Researcher: The target is the replicative helicase inhibitor G39P N-terminal domain-containing protein from Agrococcus pavilionensis.

Its sequence: MRDSEMAKLLAVAATVDNRIVTREMVGGWMGAIGHLDYEASVRALHEHRRSSTEYLQPAHIAALVRDEAWSERGLPPAAEREAFEAFVSFTGELRDVAAAHWNDPEWRAERLDRARHEHHERAIEGSA

The starting 88-residue minibinder: GGFVFLADPKKFYVIPDDEEEAEELLEKAKEAKEKLKEKYKGYFKDNIYINDDGMIVIELSEEKPMSKEEIIEFAKDLREILEKLLSQ

Here is the predicted structure of the unmutated complex.
Amino acid sequence: MRDSEMAKLLAVAATVDNRIVTREMVGGWMGAIGHLDYEASVRALHEHRRSSTEYLQPAHIAALVRDEAWSERGLPPAAEREAFEAFVSFTGELRDVAAAHWNDPEWRAERLDRARHEHHERAIEGSA
Amino acid sequence: GGFVFLADPKKFYVIPDDEEEAEELLEKAKEAKEKLKEKYKGYFKDNIYINDDGMIVIELSEEKPMSKEEIIEFAKDLREILEKLLSQ
């Protein structure tokens, strides 16, 4: 994104008086997230304000832009990340395969059932 | 019709929310600067222009620099005039 776009983003964040942005502030934020798309960063800012009470930091914008890119590619959103990791860990599925089928509830249910049977069989065999 | 200010020691920038509005905003900024010339006499160079990033640049005097408080007051005055001129 350009310096003019960063200044507009920061003004929307309501972190400046009278919408006056300093060169130092632009420089700091450009160093952190200047590589991100401006429109995506604006959407991330608005999402942060809807979903969080935390003081806005560049890392919040970066995380939400990444989550949006994941959603567009069929990858799990951040809110489902813990569930996705738990599924992969429990089932043993390859991460790429699980990501490709994450929005398929029948596929997930079948793999969970298979994994439950495998865990049950191991528990029976491993009884000492 | 919106805009943002960016300030540094030698330049004051007016950034249009929409780049297509930059030329109109430049003409309004020239008019606003003229209205403020007596209150801020000696604080400006003659140059006002659009740079390569689409920002309107008001060059500030090095001989009579604005304090932080003067920059804030100038920004308030400039915003008031620009908002009136843009709300035709």

What is the site like?

Modeller: The target offers Asp3, Ser4, Ala7, Lys8, Ala11, Arg23 and Val26 on helices, and Arg2, Ile20, Val21 and Thr22 on loops. All structures and binding changes here are computed predictions, not observations.

Researcher: The first variant changes binder alanine 7 to phenylalanine, lysine 11 to glutamate, glutamate 19 to aspartate and isoleucine 71 to leucine. Ala7 makes backbone hydrogen bonds with target Val21 and Arg23, Glu19 salt-bridges target Arg2, and the others make no lasting contact. Does it at least match the start?

Modeller: Yes, it is predicted to surpass it, and becomes the working design. Phe7 keeps the backbone bonds and rests against target Ile20 and Thr22, Glu11 pairs with target Arg23, and Asp19 retains its bridge, although binder Phe5 loses its backbone bonds. Added packing and complementary charge probably help, but no mutation is isolated.

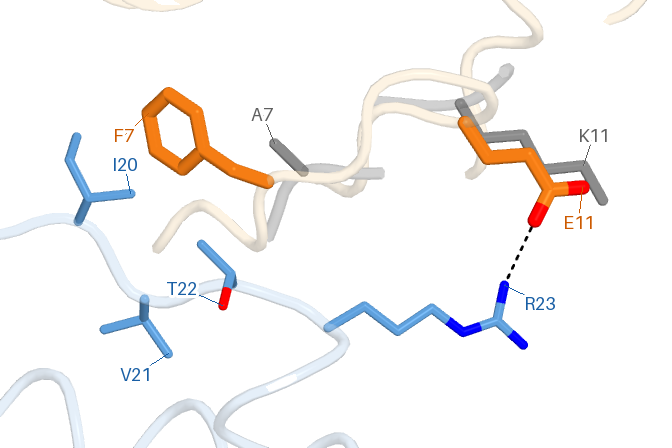
Alanine 7 to phenylalanine and lysine 11 to glutamate, old side chains gray and new orange, with target Ile20 through Arg23 in blue. In every panel, a dashed line is a polar contact in that particular model; the text follows the consensus of the predictions, so the two can differ.

Researcher: What is expected from methionine 55 to threonine? This strand residue lies against target Ser4.

Modeller: Binding is likely impaired relative to the working design. Thr55 hardly reaches that serine, probably because it is shorter.

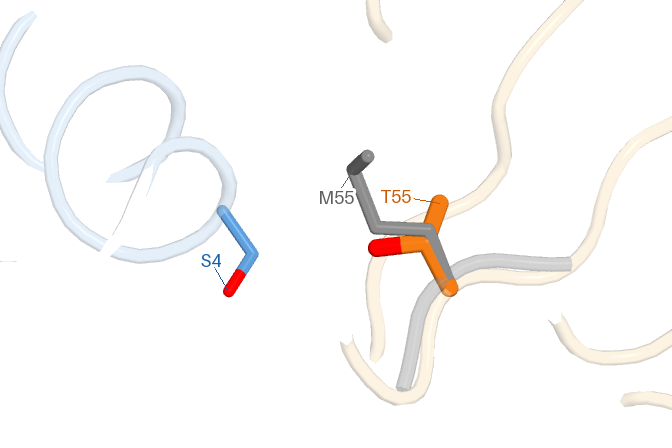
Methionine 55 to threonine, beside target Ser4.

Researcher: Take aspartate 8 to asparagine, isoleucine 15 to valine, aspartate 17 to asparagine and aspartate 53 to glutamate. Asp8 touches target Arg23, Ile15 and Asp17 meet target Lys8, and Asp53 bonds with target Arg2 and Ser4. Is binding preserved, improved or reduced?

Modeller: Greatly reduced, in the prediction. No reliable bound arrangement emerges, so contacts cannot explain the loss.

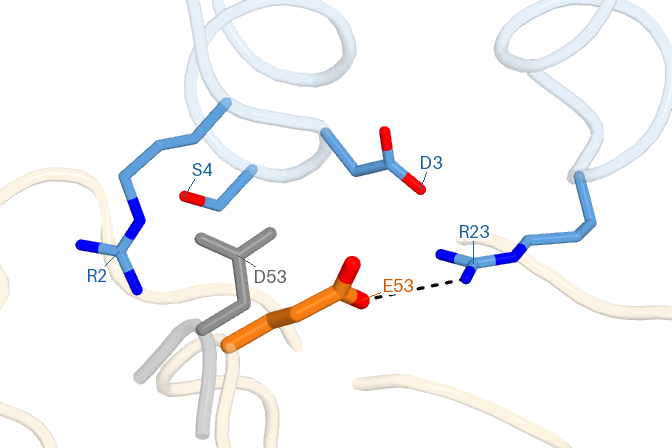
Aspartate 53 to glutamate, with target Arg2, Asp3, Ser4 and Arg23.

Researcher: How do phenylalanine 5 to leucine, aspartates 8 and 17 to glutamate, and aspartate 53 to serine change affinity? Phe5 grazes target Val21, and the aspartates make the contacts just described.

Modeller: They are predicted to lower it sharply. The binder's placement is uncertain, though Ser53 lacks the charge to pair with target Arg2.

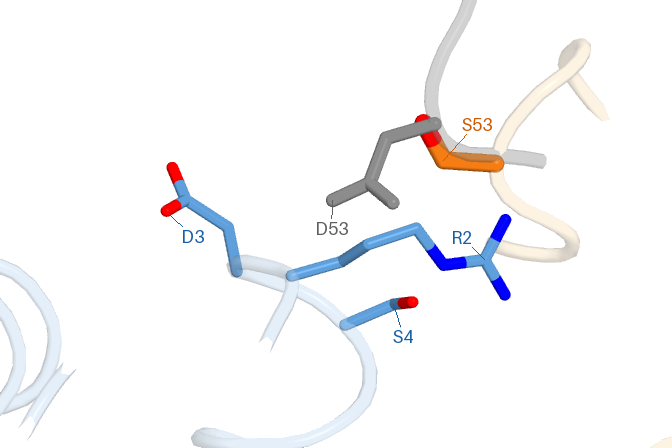
Aspartate 53 to serine, with target Arg2, Asp3 and Ser4.

Researcher: Consider phenylalanine 7 to alanine, glutamate 11 to lysine, aspartate 19 to glutamate and isoleucine 81 to valine. Phe7 covers target Ile20 and Thr22, the acids bridge target Arg23 and Arg2, and Ile81 has no stable contact. Does this hold up against the working design?

Modeller: No, predicted binding falls far short. Glu19 keeps its bridge, but the ring's packing and the bridge to target Arg23 disappear, which together may explain the drop.

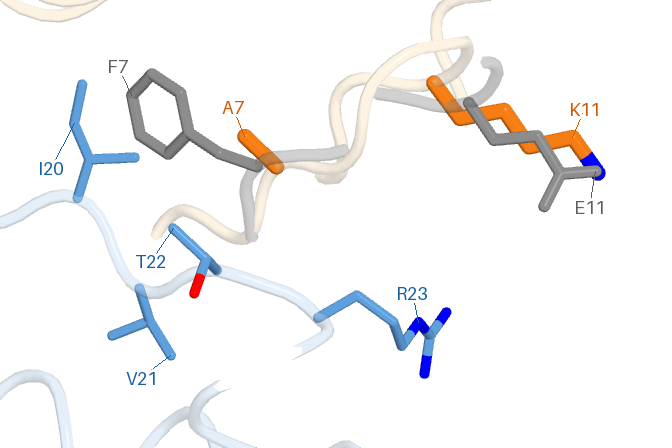
Phenylalanine 7 to alanine and glutamate 11 to lysine, with target Ile20 through Arg23.

Researcher: What is the outlook for phenylalanine 7 to histidine, proline 16 to leucine, and aspartates 17 and 19 to glutamate? On the target, Ile20 and Thr22 meet the ring, Lys8 the next two residues, and Arg2 the last.

Modeller: Binding is expected to be impaired. His7 keeps only the backbone bonds, Glu17 loses the hydrogen bond to target Lys8, and binder Glu11 loses its bridge. Binder Phe5 regains its starting contacts, apparently without compensating.

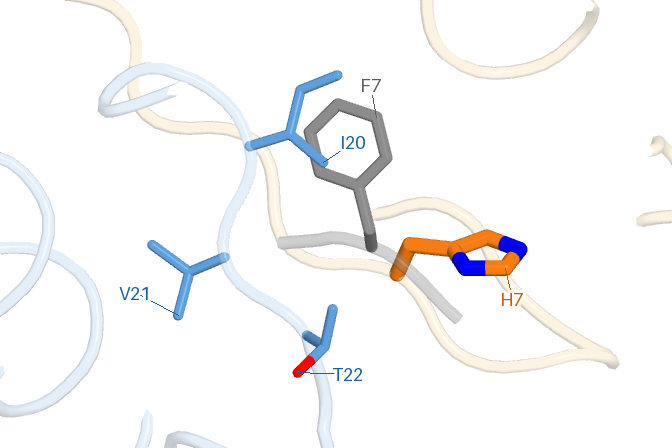
Phenylalanine 7 to histidine, with target Ile20, Val21 and Thr22.

Researcher: Binder Leu6, on the first strand, touches target Ala7, Val21, Thr22, Arg23 and Val26. Does leucine 6 to methionine preserve, improve or reduce binding?

Modeller: It improves predicted binding and joins the working design. Met6 touches only target Ala7, Arg23 and Val26, so the contacts don't explain the gain. Its flexible, unbranched chain may fit more comfortably.

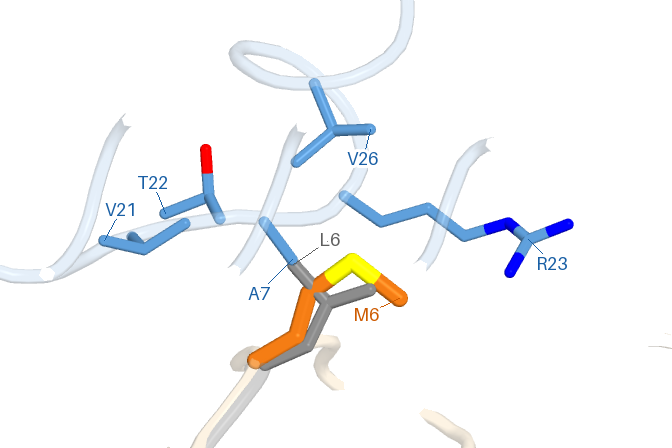
Leucine 6 to methionine, with target Ala7, Val21, Thr22, Arg23 and Val26.

Researcher: How does affinity respond to phenylalanine 5 to histidine, methionine 6 to arginine, phenylalanine 7 to glutamine and aspartate 19 to phenylalanine? The first three lie along the target's Ile20 to Val26 stretch, while Asp19 bridges target Arg2.

Modeller: Computed affinity drops steeply, with no dependable docking. Plausibly, nonpolar packing suffers and Arg6 repels target Arg23.

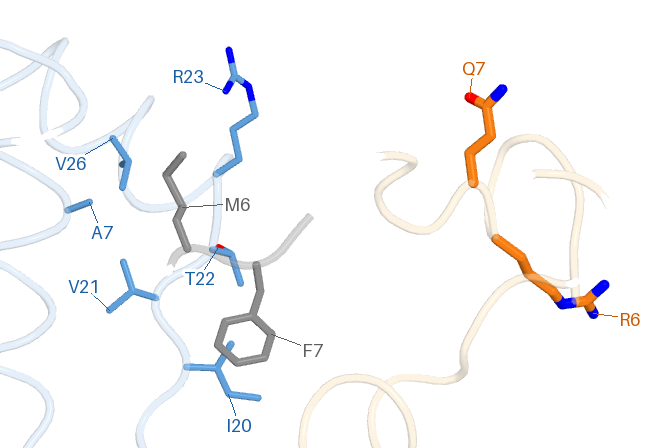
Methionine 6 to arginine and phenylalanine 7 to glutamine, overlaid on the earlier pose near target Ala7, Ile20 and Arg23.

Researcher: Now aspartate 53 to glutamate alone. This loop residue bridges target Arg2 and hydrogen-bonds to target Asp3 and Ser4. Is the variant at least as good as the working design?

Modeller: No, it is predicted to fall short. Glu53 loses those bonds yet stays near the negative target Asp3. Its charge is unchanged, so the extra length probably spoils the geometry.

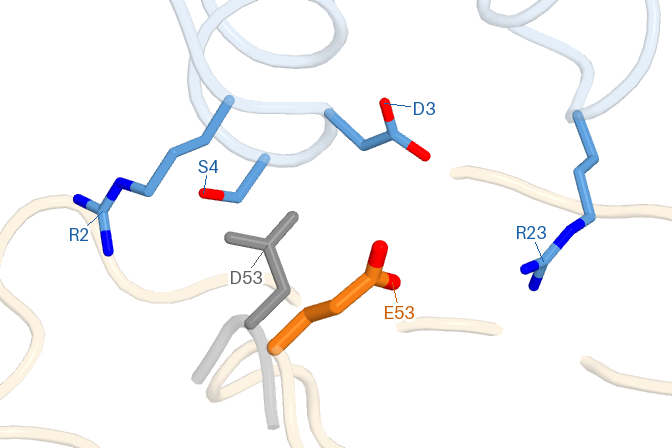
Aspartate 53 to glutamate, among target Arg2, Asp3, Ser4 and Arg23.

Researcher: What should we expect from phenylalanine 3 to asparagine, isoleucine 48 to methionine, methionine 55 to aspartate and lysine 84 to glutamate? Only Met55 consistently touches the target, at Ser4.

Modeller: Severely impaired binding is expected. The binder shifts, Asp55 makes no lasting contact, and binder Met6, Tyr13 and Asp17 each lose an interaction. Charge at a packing position may be responsible, or the other mutations may disturb the fold.

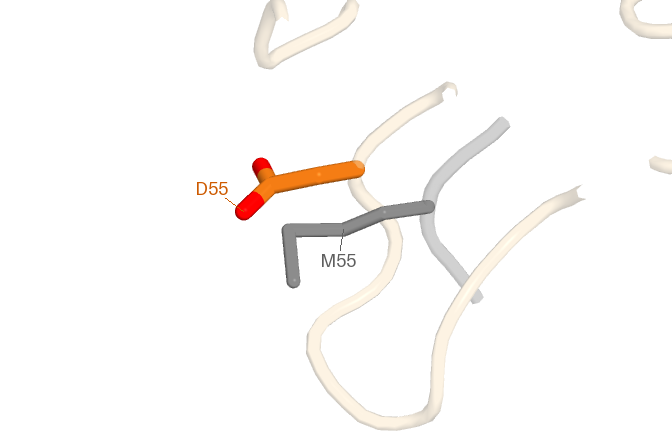
Methionine 55 to aspartate, with the old binder overlaid on the new pose.

Researcher: Take methionine 6 to tryptophan, phenylalanine 7 to serine, aspartate 53 to tryptophan and methionine 55 to serine. The first pair sits around target Arg23, the second at target Ser4. Does binding hold, rise or fall?

Modeller: Modelled binding falls heavily, without a trustworthy complex. Changing side-chain sizes in both patches may disrupt the fit.

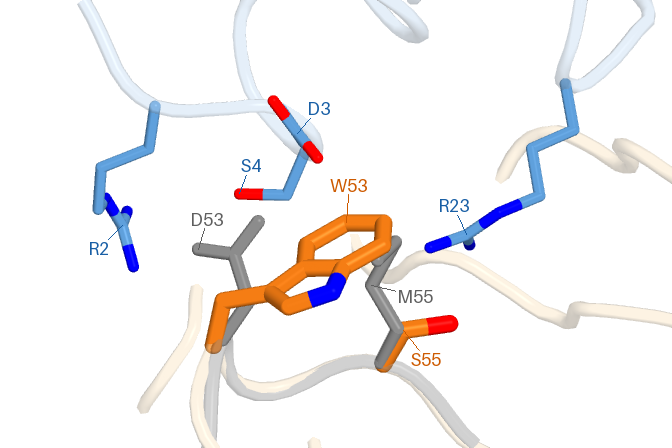
Aspartate 53 to tryptophan and methionine 55 to serine, overlaid on the earlier pose near target Arg2, Asp3 and Ser4.

Researcher: What happens to affinity with aspartate 8 and isoleucine 15 to asparagine, aspartate 17 to serine and aspartate 19 to arginine? Between them, the originals contact target Arg23, Ser4, Lys8 and Arg2.

Modeller: It is predicted to fall greatly, and the placement is unresolved. Removing acids that face positive target residues is a plausible cause.

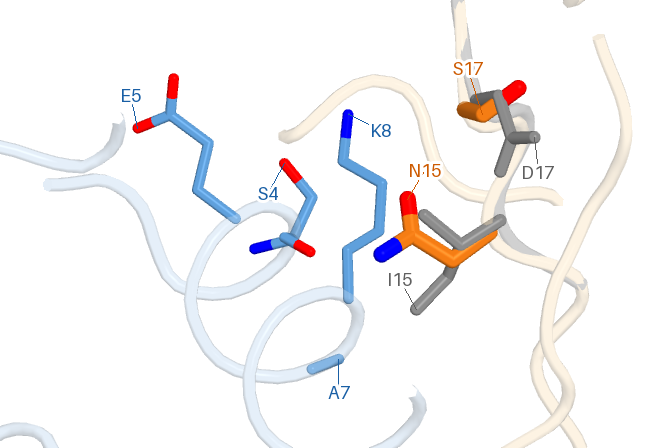
Isoleucine 15 to asparagine and aspartate 17 to serine, overlaid on the earlier pose near target Ser4 and Lys8.

Researcher: Consider aspartate 17 to glutamine, glutamate 20 to serine, lysine 41 to proline and isoleucine 72 to leucine. Asp17's backbone bonds to target Lys8, Ile72 touches target Ile20, and the others lack stable contacts. Does this clear the working design's bar?

Modeller: Yes, predicted binding surpasses it, and all four mutations carry forward. Gln17 keeps the backbone bond, while Leu72 only brushes target Ile20. The contacts don't explain this gain.

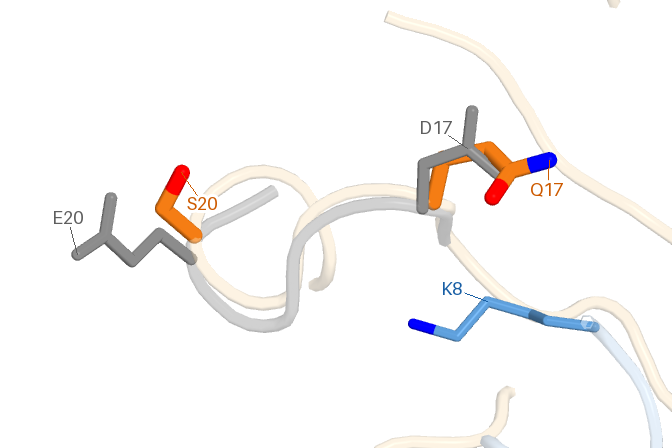
Aspartate 17 to glutamine and glutamate 20 to serine, with target Lys8.

Researcher: What is the forecast for methionine 6 to isoleucine, phenylalanine 7 to methionine, glutamate 11 to glutamine and glutamine 17 to asparagine? The first three contact target Arg23 and its surroundings, the last target Lys8.

Modeller: Binding is expected to be much impaired. Despite new contacts, including some with target Lys8, Gln11 loses the salt bridge and Met7 misses target Thr22. Those losses may outweigh the additions.

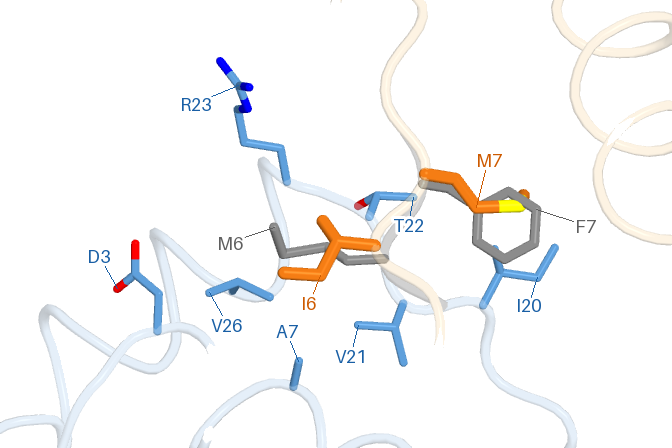
Methionine 6 to isoleucine and phenylalanine 7 to methionine, near target Ile20, Thr22, Arg23 and Val26.

Researcher: Take tyrosine 13 to asparagine, isoleucine 15 and proline 16 to phenylalanine, and aspartate 19 to alanine. Tyr13 hydrogen-bonds to target Arg23, the middle pair sits by target Lys8, and Asp19 bridges target Arg2. Is binding preserved, improved or reduced?

Modeller: Predicted binding is strongly reduced, with no convincing placement. Crowding and lost bonds to the arginines could both contribute.

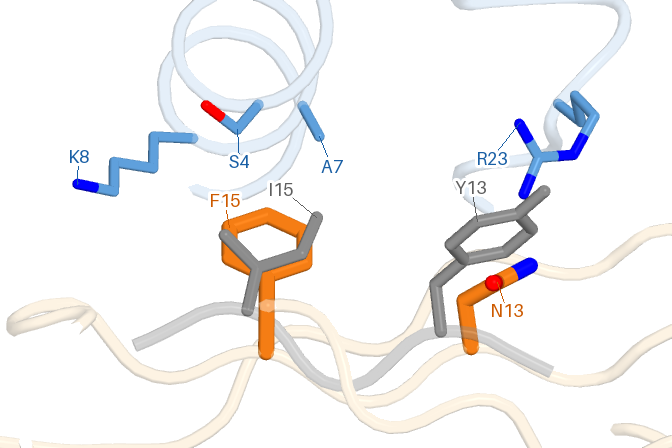
Isoleucine 15 to phenylalanine and tyrosine 13 to asparagine, with target Ser4, Ala7, Lys8 and Arg23.

Researcher: How does phenylalanine 7 to alanine alone change affinity? The ring lies against target Ile20 and Thr22.

Modeller: It lowers predicted affinity. Binder Ala7 keeps the backbone bonds but loses that packing, suggesting the ring itself contributes. Binder Asp53 also loses its bond to target Asp3.

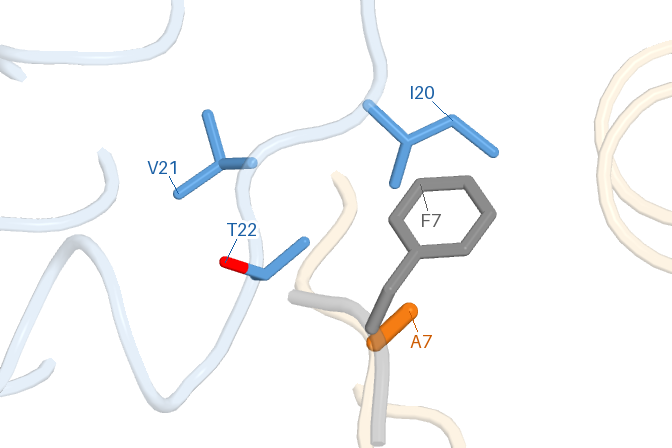
Phenylalanine 7 to alanine, with target Ile20, Val21 and Thr22.

Researcher: Consider methionine 6 to serine, proline 16 to glutamine, glutamine 17 to tryptophan and methionine 55 to tyrosine. Met6 touches target Ala7, Arg23 and Val26, the middle pair target Lys8, and Met55 target Ser4. Does this at least equal the working design?

Modeller: No, the prediction falls far short. No bound arrangement is reliable, so lost methionine packing is only a possible reason.

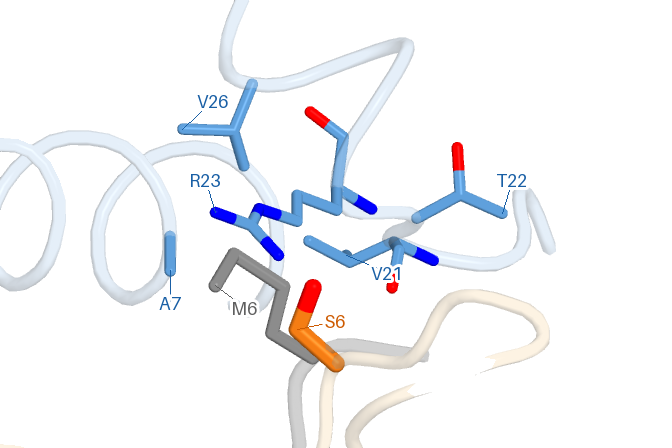
Methionine 6 to serine, overlaid on the earlier pose near target Ala7, Arg23 and Val26.

Researcher: What is expected from valine 4 to phenylalanine, phenylalanine 7 to serine, isoleucine 15 to asparagine and glutamine 17 to tyrosine? Phe7 covers target Ile20 and Thr22, and the others meet target Lys8.

Modeller: Greatly impaired binding is predicted, with the geometry uncertain. Reshaping several nonpolar contacts together may ruin the fit.

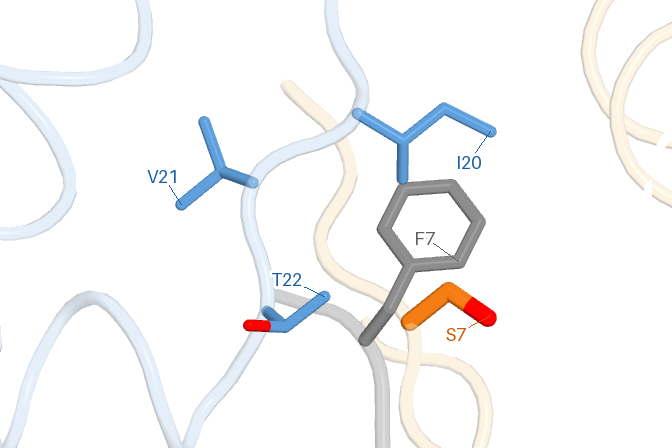
Phenylalanine 7 to serine, with target Ile20, Val21 and Thr22.

Researcher: Binder Val4, on the first strand, nestles against target Lys8 and Ala11. Does valine 4 to serine preserve, improve or reduce binding?

Modeller: It greatly reduces predicted binding. The new serine scarcely reaches either residue, and binder Asp53 loses several contacts. Valine's nonpolar branches probably help seat the wider interface.

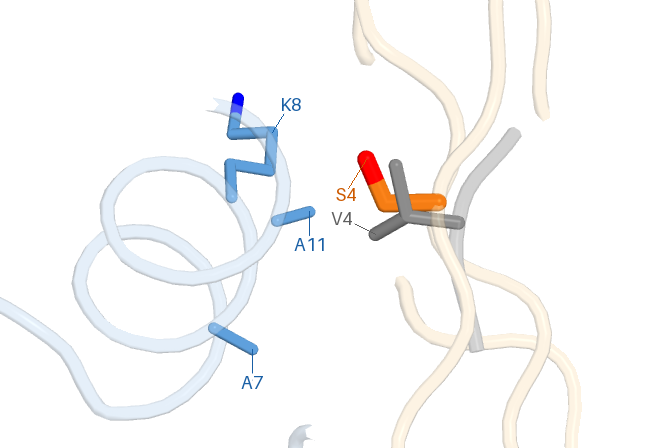
Valine 4 to serine, with target Ala7, Lys8 and Ala11.

Researcher: Which design is best overall?

Modeller: The working design carrying Met6, Phe7, Glu11, Gln17, Asp19, Ser20, Pro41, Leu71 and Leu72. It is predicted to bind far better than the start, with a confidently modelled interface.

Its sequence: GGFVFMFDPKEFYVIPQDDSEAEELLEKAKEAKEKLKEKYPGYFKDNIYINDDGMIVIELSEEKPMSKEELLEFAKDLREILEKLLSQ

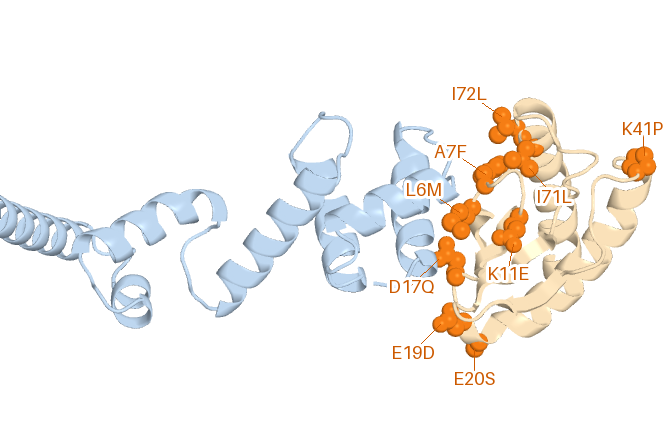
The final complex, target pale blue and binder pale orange, with side chains that differ from the start as orange spheres.

Researcher: What does this target want from a binder?

Modeller: The predictions favor nonpolar packing along the binder's first strand and following loop: Val4 against target Lys8 and Ala11, Met6 against target Ala7, Arg23 and Val26, and Phe7 over target Ile20 and Thr22. Around target Ser4, they favor the short acid Asp53 and the long, nonpolar Met55. Single mutations support each of these.

Evidence for the rest comes from combined mutations: Glu11 and Tyr13 facing target Arg23, Asp19 facing target Arg2, and Ile15 against target Ser4 and Lys8. The predictions disfavor small or polar replacements at the packing positions, lengthening Asp53, and variants that strip away the acids paired with the target's arginines.